Q: The site on ribonuclease VapC puts aromatic and aliphatic side chains beside arginines and a run of aspartates. How does a nanobody cover the greasy parts while accommodating the charges?

The target is: MIAVDSSVWIDYFRGRATPHTQTLDALLDDSANELVLLDLVLMEVLRGFVHDREQRLARQRLRALPIATAGGEAVALRAADIYREQRRRGVTVRSPIDLMVAAWCVEHGCALLHGDRDFDGIEGLHAWPH

The starting nanobody, numbered sequentially rather than by an antibody scheme, is: QVQLVESGGGLVQAGGSLRLSCAASGFTFKIPIMHWYRQAPGKEREWVAAITYAWGIGHYADSVKGRFTISRDNAKNTVYLQMNSLKPEDTAVYYCNVLEAVNSESLEEYWGQGTQVTVSS

Computed backbone of the complex, before any changes:
Amino acid sequence: MIAVDSSVWIDYFRGRATPHTQTLDALLDDSANELVLLDLVLMEVLRGFVHDREQRLARQRLRALPIATAGGEAVALRAADIYREQRRRGVTVRSPIDLMVAAWCVEHGCALLHGDRDFDGIEGLHAWPH
Amino acid sequence: QVQLVESGGGLVQAGGSLRLSCAASGFTFKIPIMHWYRQAPGKEREWVAAITYAWGIGHYADSVKGRFTISRDNAKNTVYLQMNSLKPEDTAVYYCNVLEAVNSESLEEYWGQGTQVTVSS
């Protein structure tokens, strides 16, 4: 199972060529059943569309992926622990969504496709590709 | 070797249409996000459009939005640029561009030779 961070999805929908968007594109083509979309990521991606037609198309395509609920007590507790641990290492993870995504991945043993150094060093979090 | 070959350029009257093609070959990974750029005489090369591989998501420069449509045929490794309502300011050499992921952290960039589009008033 591979989760994808919001910034990679946003870059993908904007047609930006990065190592992360090209990795996502390959997964969508060949391994879409390995992907999981977190509901908080779904919200963060969809809120960024200005035009209704483009948003409806994106919504339709994203909803074809397996969607998981990111919240819950265990994930919330893990997210708080991650924030505190990263702060002790001199890193401030400013996005509550990023914390919940990382915590969900740790709790479920799910790899995360991301391009954000704020995720570096989180215990139990495995970057995709590893 | 990655190769990109553009075609479909030509001379057209203002208000007319052209369809450009970019045939791609030689990739070692999945077919990457493909781009069109253009360069008018005496100007810097400018980005025109991009399309993703799996979902075919197109994105456009403001100057061409609503007039140009990018599409692809993945079976033929070919990307198309349908250019409608052409204006003299669309006159340029149009280039196909690809960034291929070599590994998880690096891209290699490839360009075609270009195809001339001339829009007469």

A: All structures and outcomes here are computed, not measured. In the starting model, the nanobody's CDR2 loop sets W55 among target W9, Y12, F13, L28, R61, L62 and L65. CDR1 reaches target A17, D29 and D30, while CDR3 lies along target T18, P19 and Q22. Each step makes substitutions in the nanobody and is compared with the current lead, initially this design.

Q: What does K30I+T52V do?

A: The predicted effect is negative. Binder K30 forms salt bridges with target D29 and D30, and binder T52 hydrogen-bonds to target Y12. Neither replacement side chain can do the same, which may explain why the variant has no reliable placement.

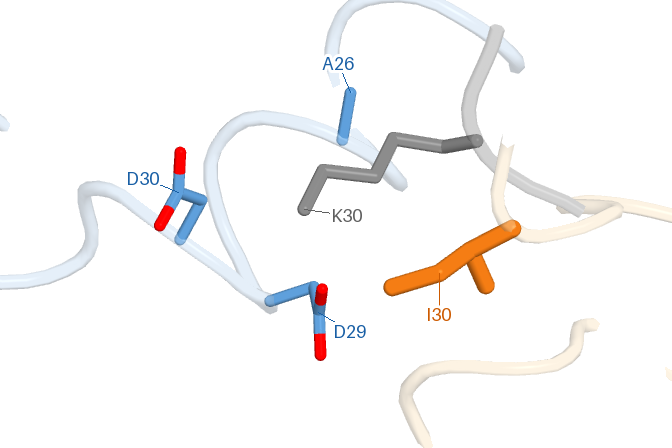
K30I overlaid on the earlier pose near target D29 and D30, with the old side chain gray, the new orange and target residues blue. These views use one predicted model apiece and draw its polar contacts as dashes; some don't hold up in repeat predictions, and the text doesn't count them.

Q: And Y53P+E105D?

A: This pair has a negative predicted effect, and its pose is uncertain. Binder Y53 hydrogen-bonds through its backbone to target D25; proline lacks an amide hydrogen and could disrupt that arrangement. Binder E105 only grazes target P19.

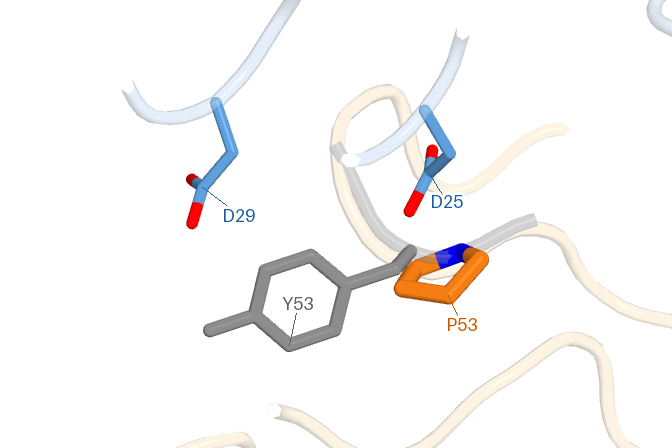
Y53P beside target D25 and D29.

Q: What about I33T+I57Q?

A: The predicted effect is negative. Binder I33 rests against target A17, and binder I57 against target F13 and R61. The variant cannot be placed reliably, possibly because both replacements make nonpolar contact points polar.

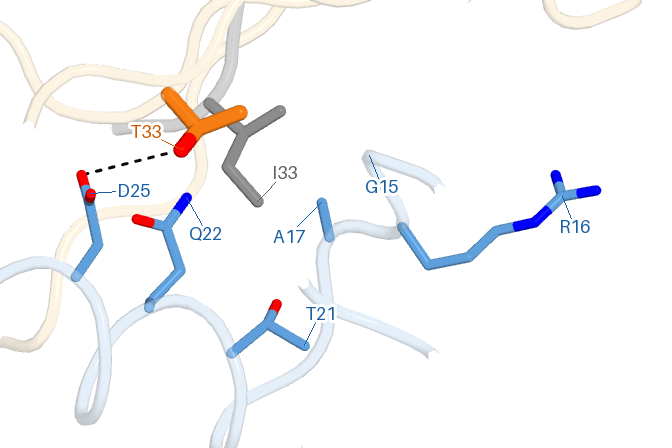
I33T near target A17, Q22 and D25.

Q: How does I57L+A101L fare?

A: Its predicted effect is positive, making it the current lead. In CDR2, L57 keeps target F13 and R61 and adds Y12. In CDR3, L101 extends from target Q22 to P19. Binder I33 and H59 gain hydrogen bonds, although binder T52 loses its own. Broader nonpolar coverage plausibly helps, but neither leucine can be credited alone.

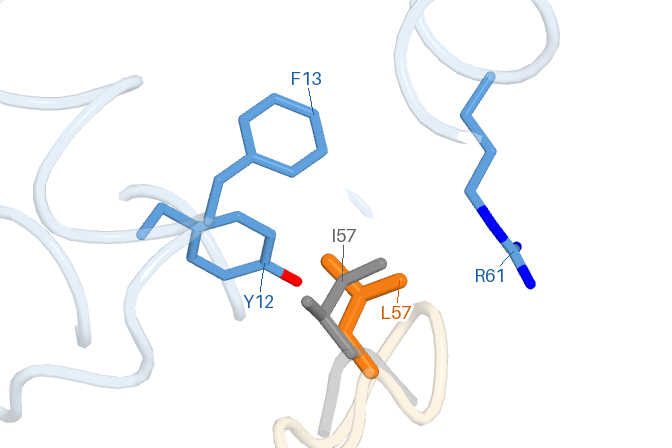
I57L with target Y12, F13 and R61.

Q: What happens with Y53D+S104H?

A: The predicted effect is strongly negative, with no dependable pose. Aspartate replaces a ring lying against target D29 and would bring negative charge toward target D25 and D29, so repulsion is plausible. Binder S104 only brushes target P19 and P129, leaving histidine's part unclear.

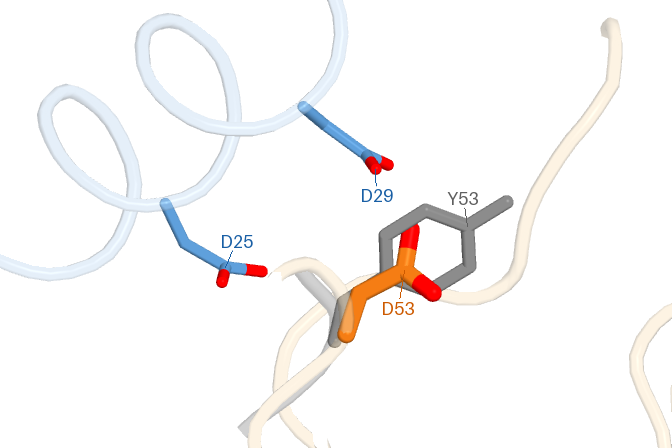
Y53D near target D25 and D29.

Q: And Y53L+S106R?

A: Here the predicted effect is neutral, so the current lead stays. Binder L53 preserves the backbone bond to target D25 and the contact with D29, suggesting that the ring is dispensable. Binder S106 skims target P19, while its arginine replacement finds no lasting partner.

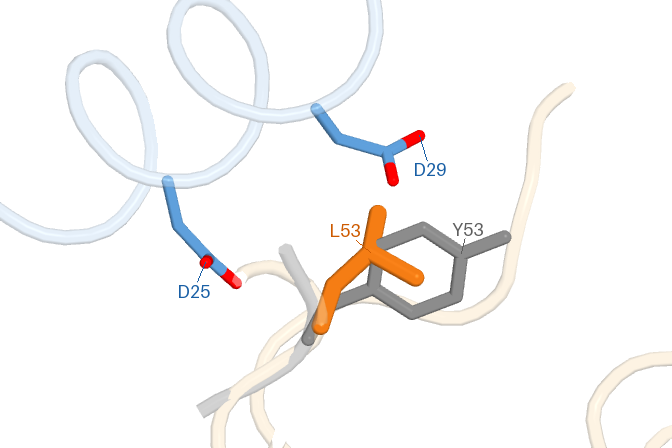
Y53L alongside target D25 and D29.

Q: What follows from T52I+W55F?

A: A large negative effect is predicted, and the placement becomes unreliable. Binder W55 spans target W9, Y12, F13, L28 and R61, a pocket that phenylalanine may underfill. Isoleucine could also crowd target Y12, where binder T52 sits.

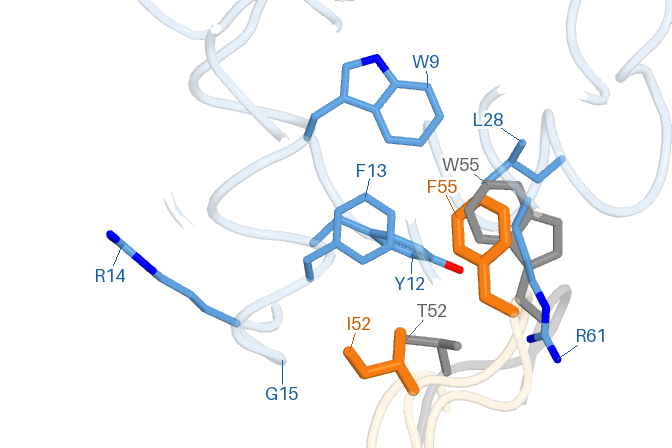
W55F+T52I around target W9, Y12, F13, L28 and R61.

Q: How about T52L+H59Y?

A: The predicted effect is sharply negative. Binder T52 touches target Y12, while binder H59 lies along target F13, R14 and G15 and hydrogen-bonds to the F13 backbone. Both replacements are larger and may not fit, though no trustworthy pose is available to show it.

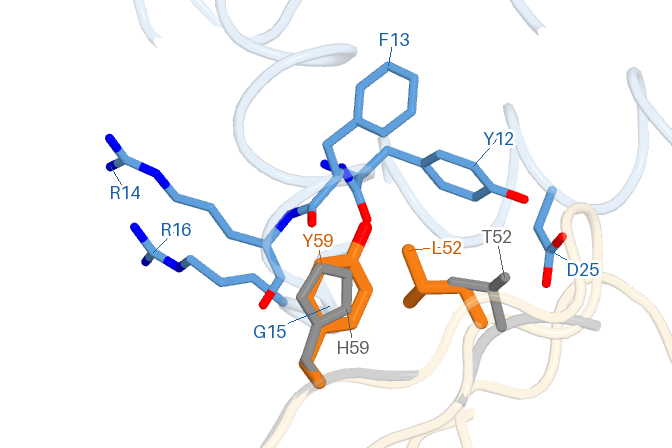
H59Y+T52L overlaid on the earlier pose near target Y12, F13, R14 and G15.

Q: What does Y53D+L99A give?

A: It gives a negative predicted effect. Binder D53 keeps the backbone bond to target D25 but puts its charge close to both D25 and D29. In CDR3, A99 retains the backbone bond to target Q22 and loses leucine's contact with A17. Repulsion is a likely cost, apparently not offset by a new bond from binder H35 to the target G15 backbone.

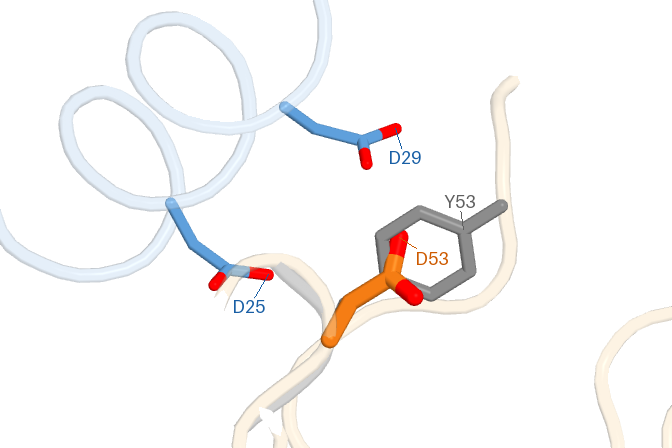
Y53D next to target D25 and D29.

Q: And Y53S+E105Y?

A: The predicted effect is neutral, and neither is kept. Binder S53 holds the backbone bond to target D25 and trades ring contact for a hydrogen bond to D29. Binder Y105, like the glutamate, scarcely reaches target P19. Small gains and losses elsewhere may cancel out.

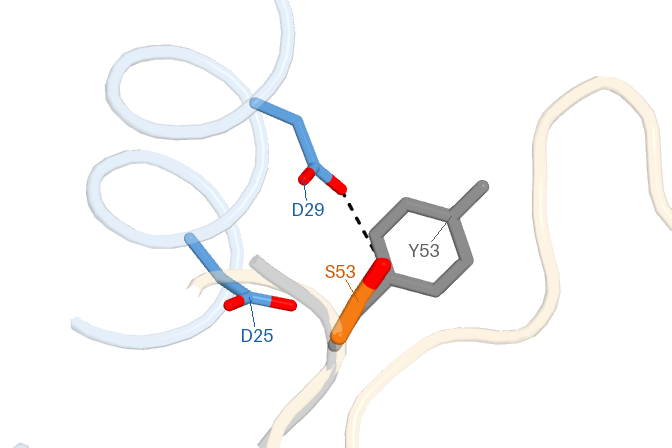
Y53S with target D25 and D29.

Q: What about Y53W+W55G?

A: For this pair, the predicted effect is heavily negative, with no settled pose. Glycine removes the side chain filling the pocket around target W9, Y12 and F13, probably a serious loss. The added bulk beside target D29 cannot be judged separately.

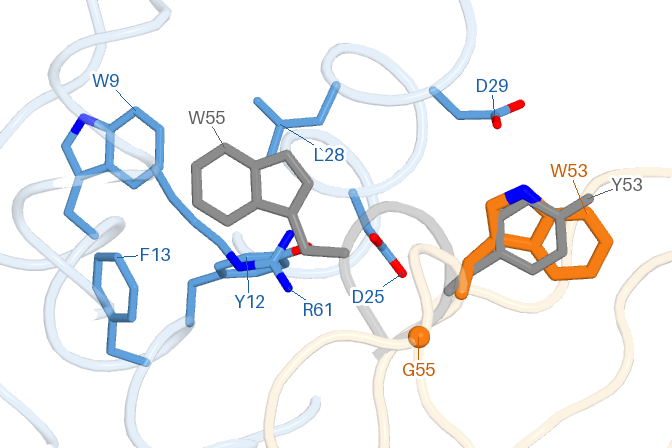
W55G+Y53W overlaid on the earlier pose near target W9, Y12, F13 and D29.

Q: How does I33F+S104P compare?

A: The predicted effect is positive, and this becomes the current lead. Binder I33 contacts target A17 and Q22; F33 also reaches target Y12, G15, R16, T21 and D25. The broad ring appears to suit this stretch of loop and helix. Binder P104 also settles against target P129, which serine only brushes, so both may contribute.

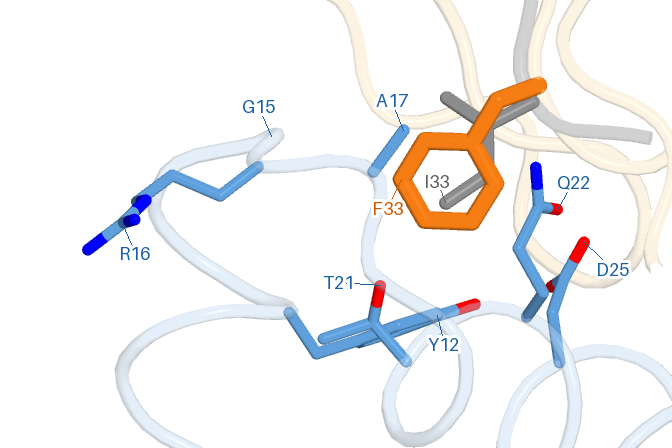
I33F among target Y12, G15, R16, A17, T21, Q22 and D25.

Q: What does Y53K+A54L do?

A: A strongly negative effect is predicted, without a reliable pose. Lysine might seem suited to target D25 and D29, but binder A54 already sits against target L28 and D29, its backbone bonded to D25. Leucine may be too bulky there, masking whatever lysine does.

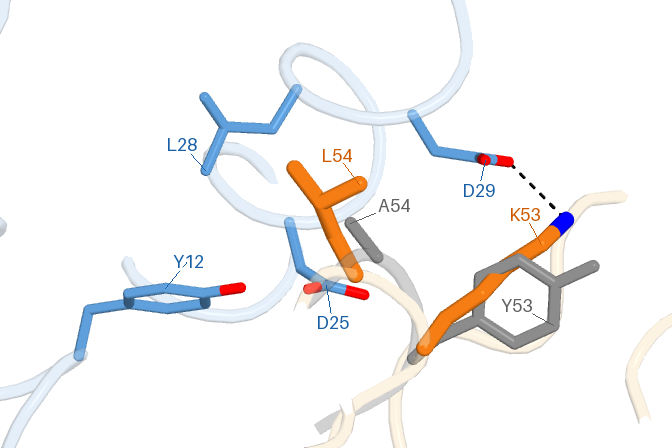
A54L+Y53K near target D25, L28 and D29.

Q: And Y53E+L107K?

A: The predicted effect is large and negative. Binder E53 keeps tyrosine's contacts but brings like charge near target D25 and D29. In CDR3, L107 covers target T18, P19 and Q22, whereas lysine merely grazes P19. Repulsion and lost packing probably add up.

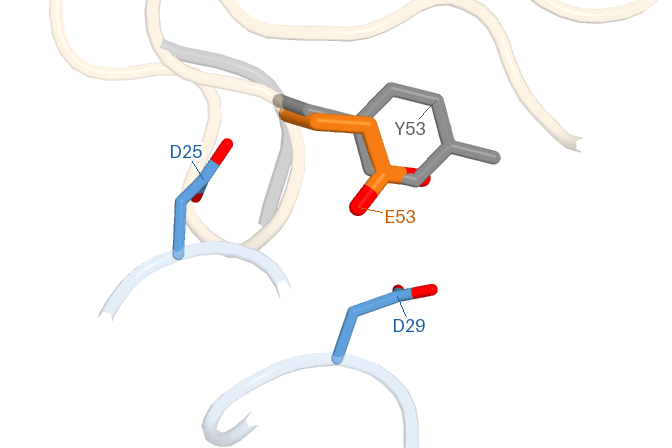
Y53E beside target D25 and D29.

Q: What happens with W55D+P104M?

A: Its predicted effect is severely negative, and the pose is uncertain. Aspartate would put a small, charged group in tryptophan's largely nonpolar pocket, where shedding water is costly despite nearby target R61. Methionine also replaces the proline resting on target P129.

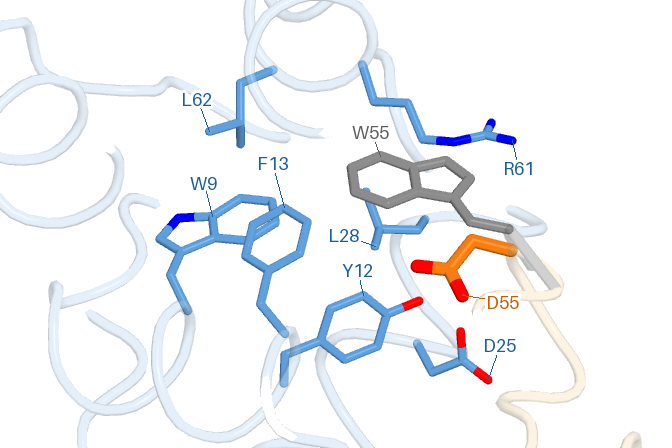
W55D overlaid on the earlier pose among target W9, Y12, F13, L28 and R61.

Q: How about F33Y+Y53N?

A: The predicted effect comes out negative. Binder Y33 keeps target R16, A17 and Q22 but loses Y12, G15, T21 and D25, suggesting that the added hydroxyl fits poorly. Binder N53 keeps the backbone bond to target D25 and hydrogen-bonds to D29, so it seems the less likely cause.

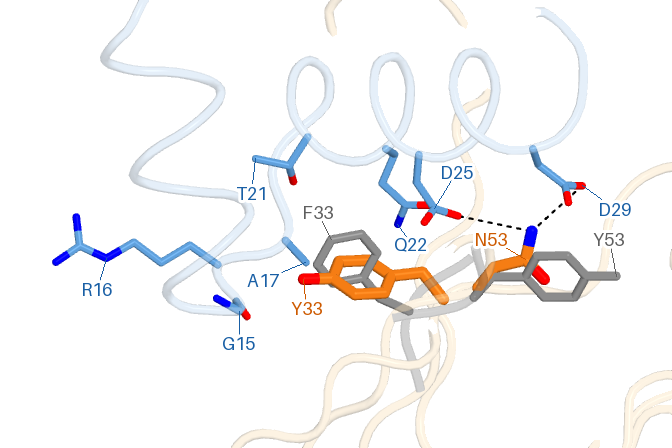
F33Y+Y53N near target R16, A17, Q22, D25 and D29.

Q: And P32L+L57H?

A: These have a strongly negative predicted effect and leave the placement in doubt. Binder P32 lies against target Q22 and D25 and may help shape CDR1. Binder L57 meets target Y12 and F13, rings that the more polar histidine may suit less well.

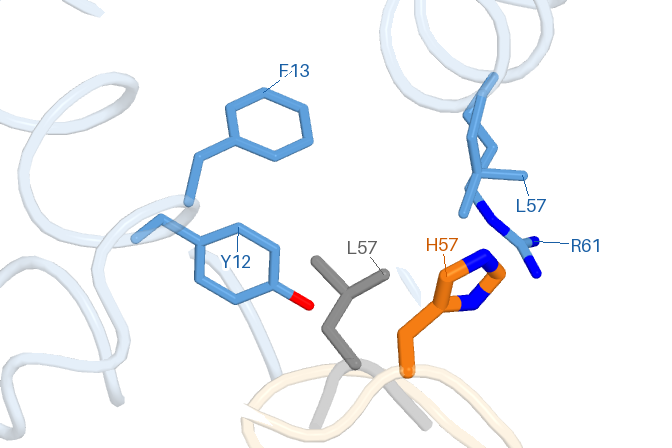
L57H overlaid on the earlier pose near target Y12, F13 and R61.

Q: What does Y53S+L99N do?

A: The predicted effect is strongly positive, giving a new current lead. Binder S53 keeps the backbone bond to target D25 and adds a hydrogen bond to D29. Binder N99 loses leucine's backbone bond to target Q22, and a few packing contacts disappear elsewhere, so the contacts do not explain so large a gain. The earlier neutral result with Y53S hints at a role for L99N, but the background and partner substitution both differ.

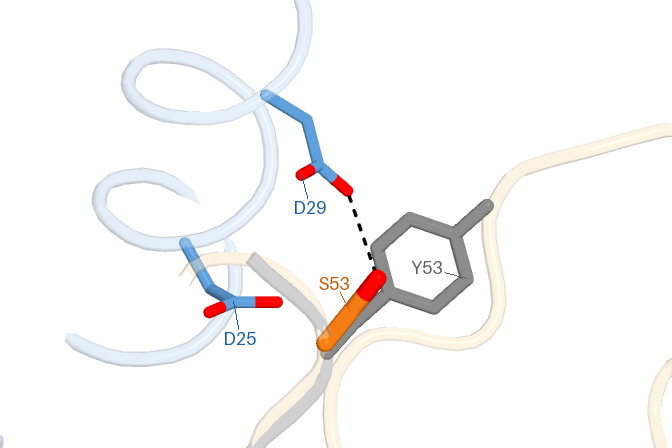
Y53S against target D25 and D29.

Q: Which design is best overall?

A: That one, carrying I33F+Y53S+I57L+L99N+A101L+S104P. It has a confidently modelled interface and is predicted to be far better than the start.

Its sequence is: QVQLVESGGGLVQAGGSLRLSCAASGFTFKIPFMHWYRQAPGKEREWVAAITSAWGLGHYADSVKGRFTISRDNAKNTVYLQMNSLKPEDTAVYYCNVNELVNPESLEEYWGQGTQVTVSS

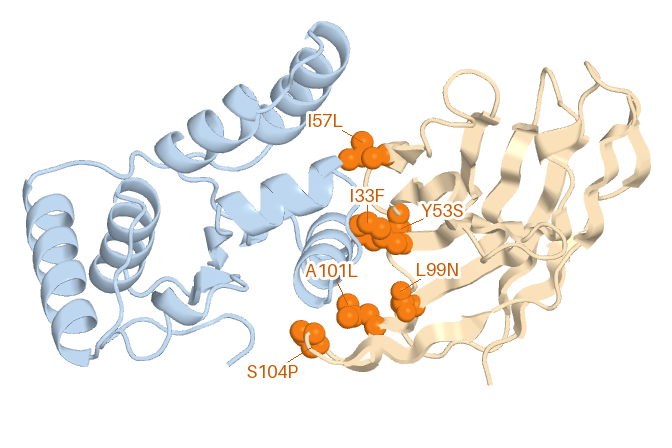
The final complex, with the target pale blue, the binder pale orange and side chains that differ from the start as orange spheres.

Q: What does this target want from a binder?

A: Since substitutions come in pairs, individual preferences are inferences. The predictions favor a nonpolar core: binder W55 in the pocket of target W9, Y12, F13, L28 and R61, L57 against target Y12 and F13, and F33 across target Y12, G15, A17, T21 and Q22. Around it, binder P32 and L107 meet target Q22, P104 meets target P129, and H59 lies along target R14 and G15.

At the acidic edge, they favor binder K30 paired with target D29 and D30, and backbone bonds from binder 53 and 54 to target D25. Position 53 accepts several uncharged side chains, with serine able to hydrogen-bond to target D29. Asparagine at binder 99 belongs to the best design, though its role is unexplained.

The predictions argue against acids or proline at binder 53, extra bulk at 52, 54 or 59, anything smaller than tryptophan at 55, and more polar replacements at 33, 57 or 107.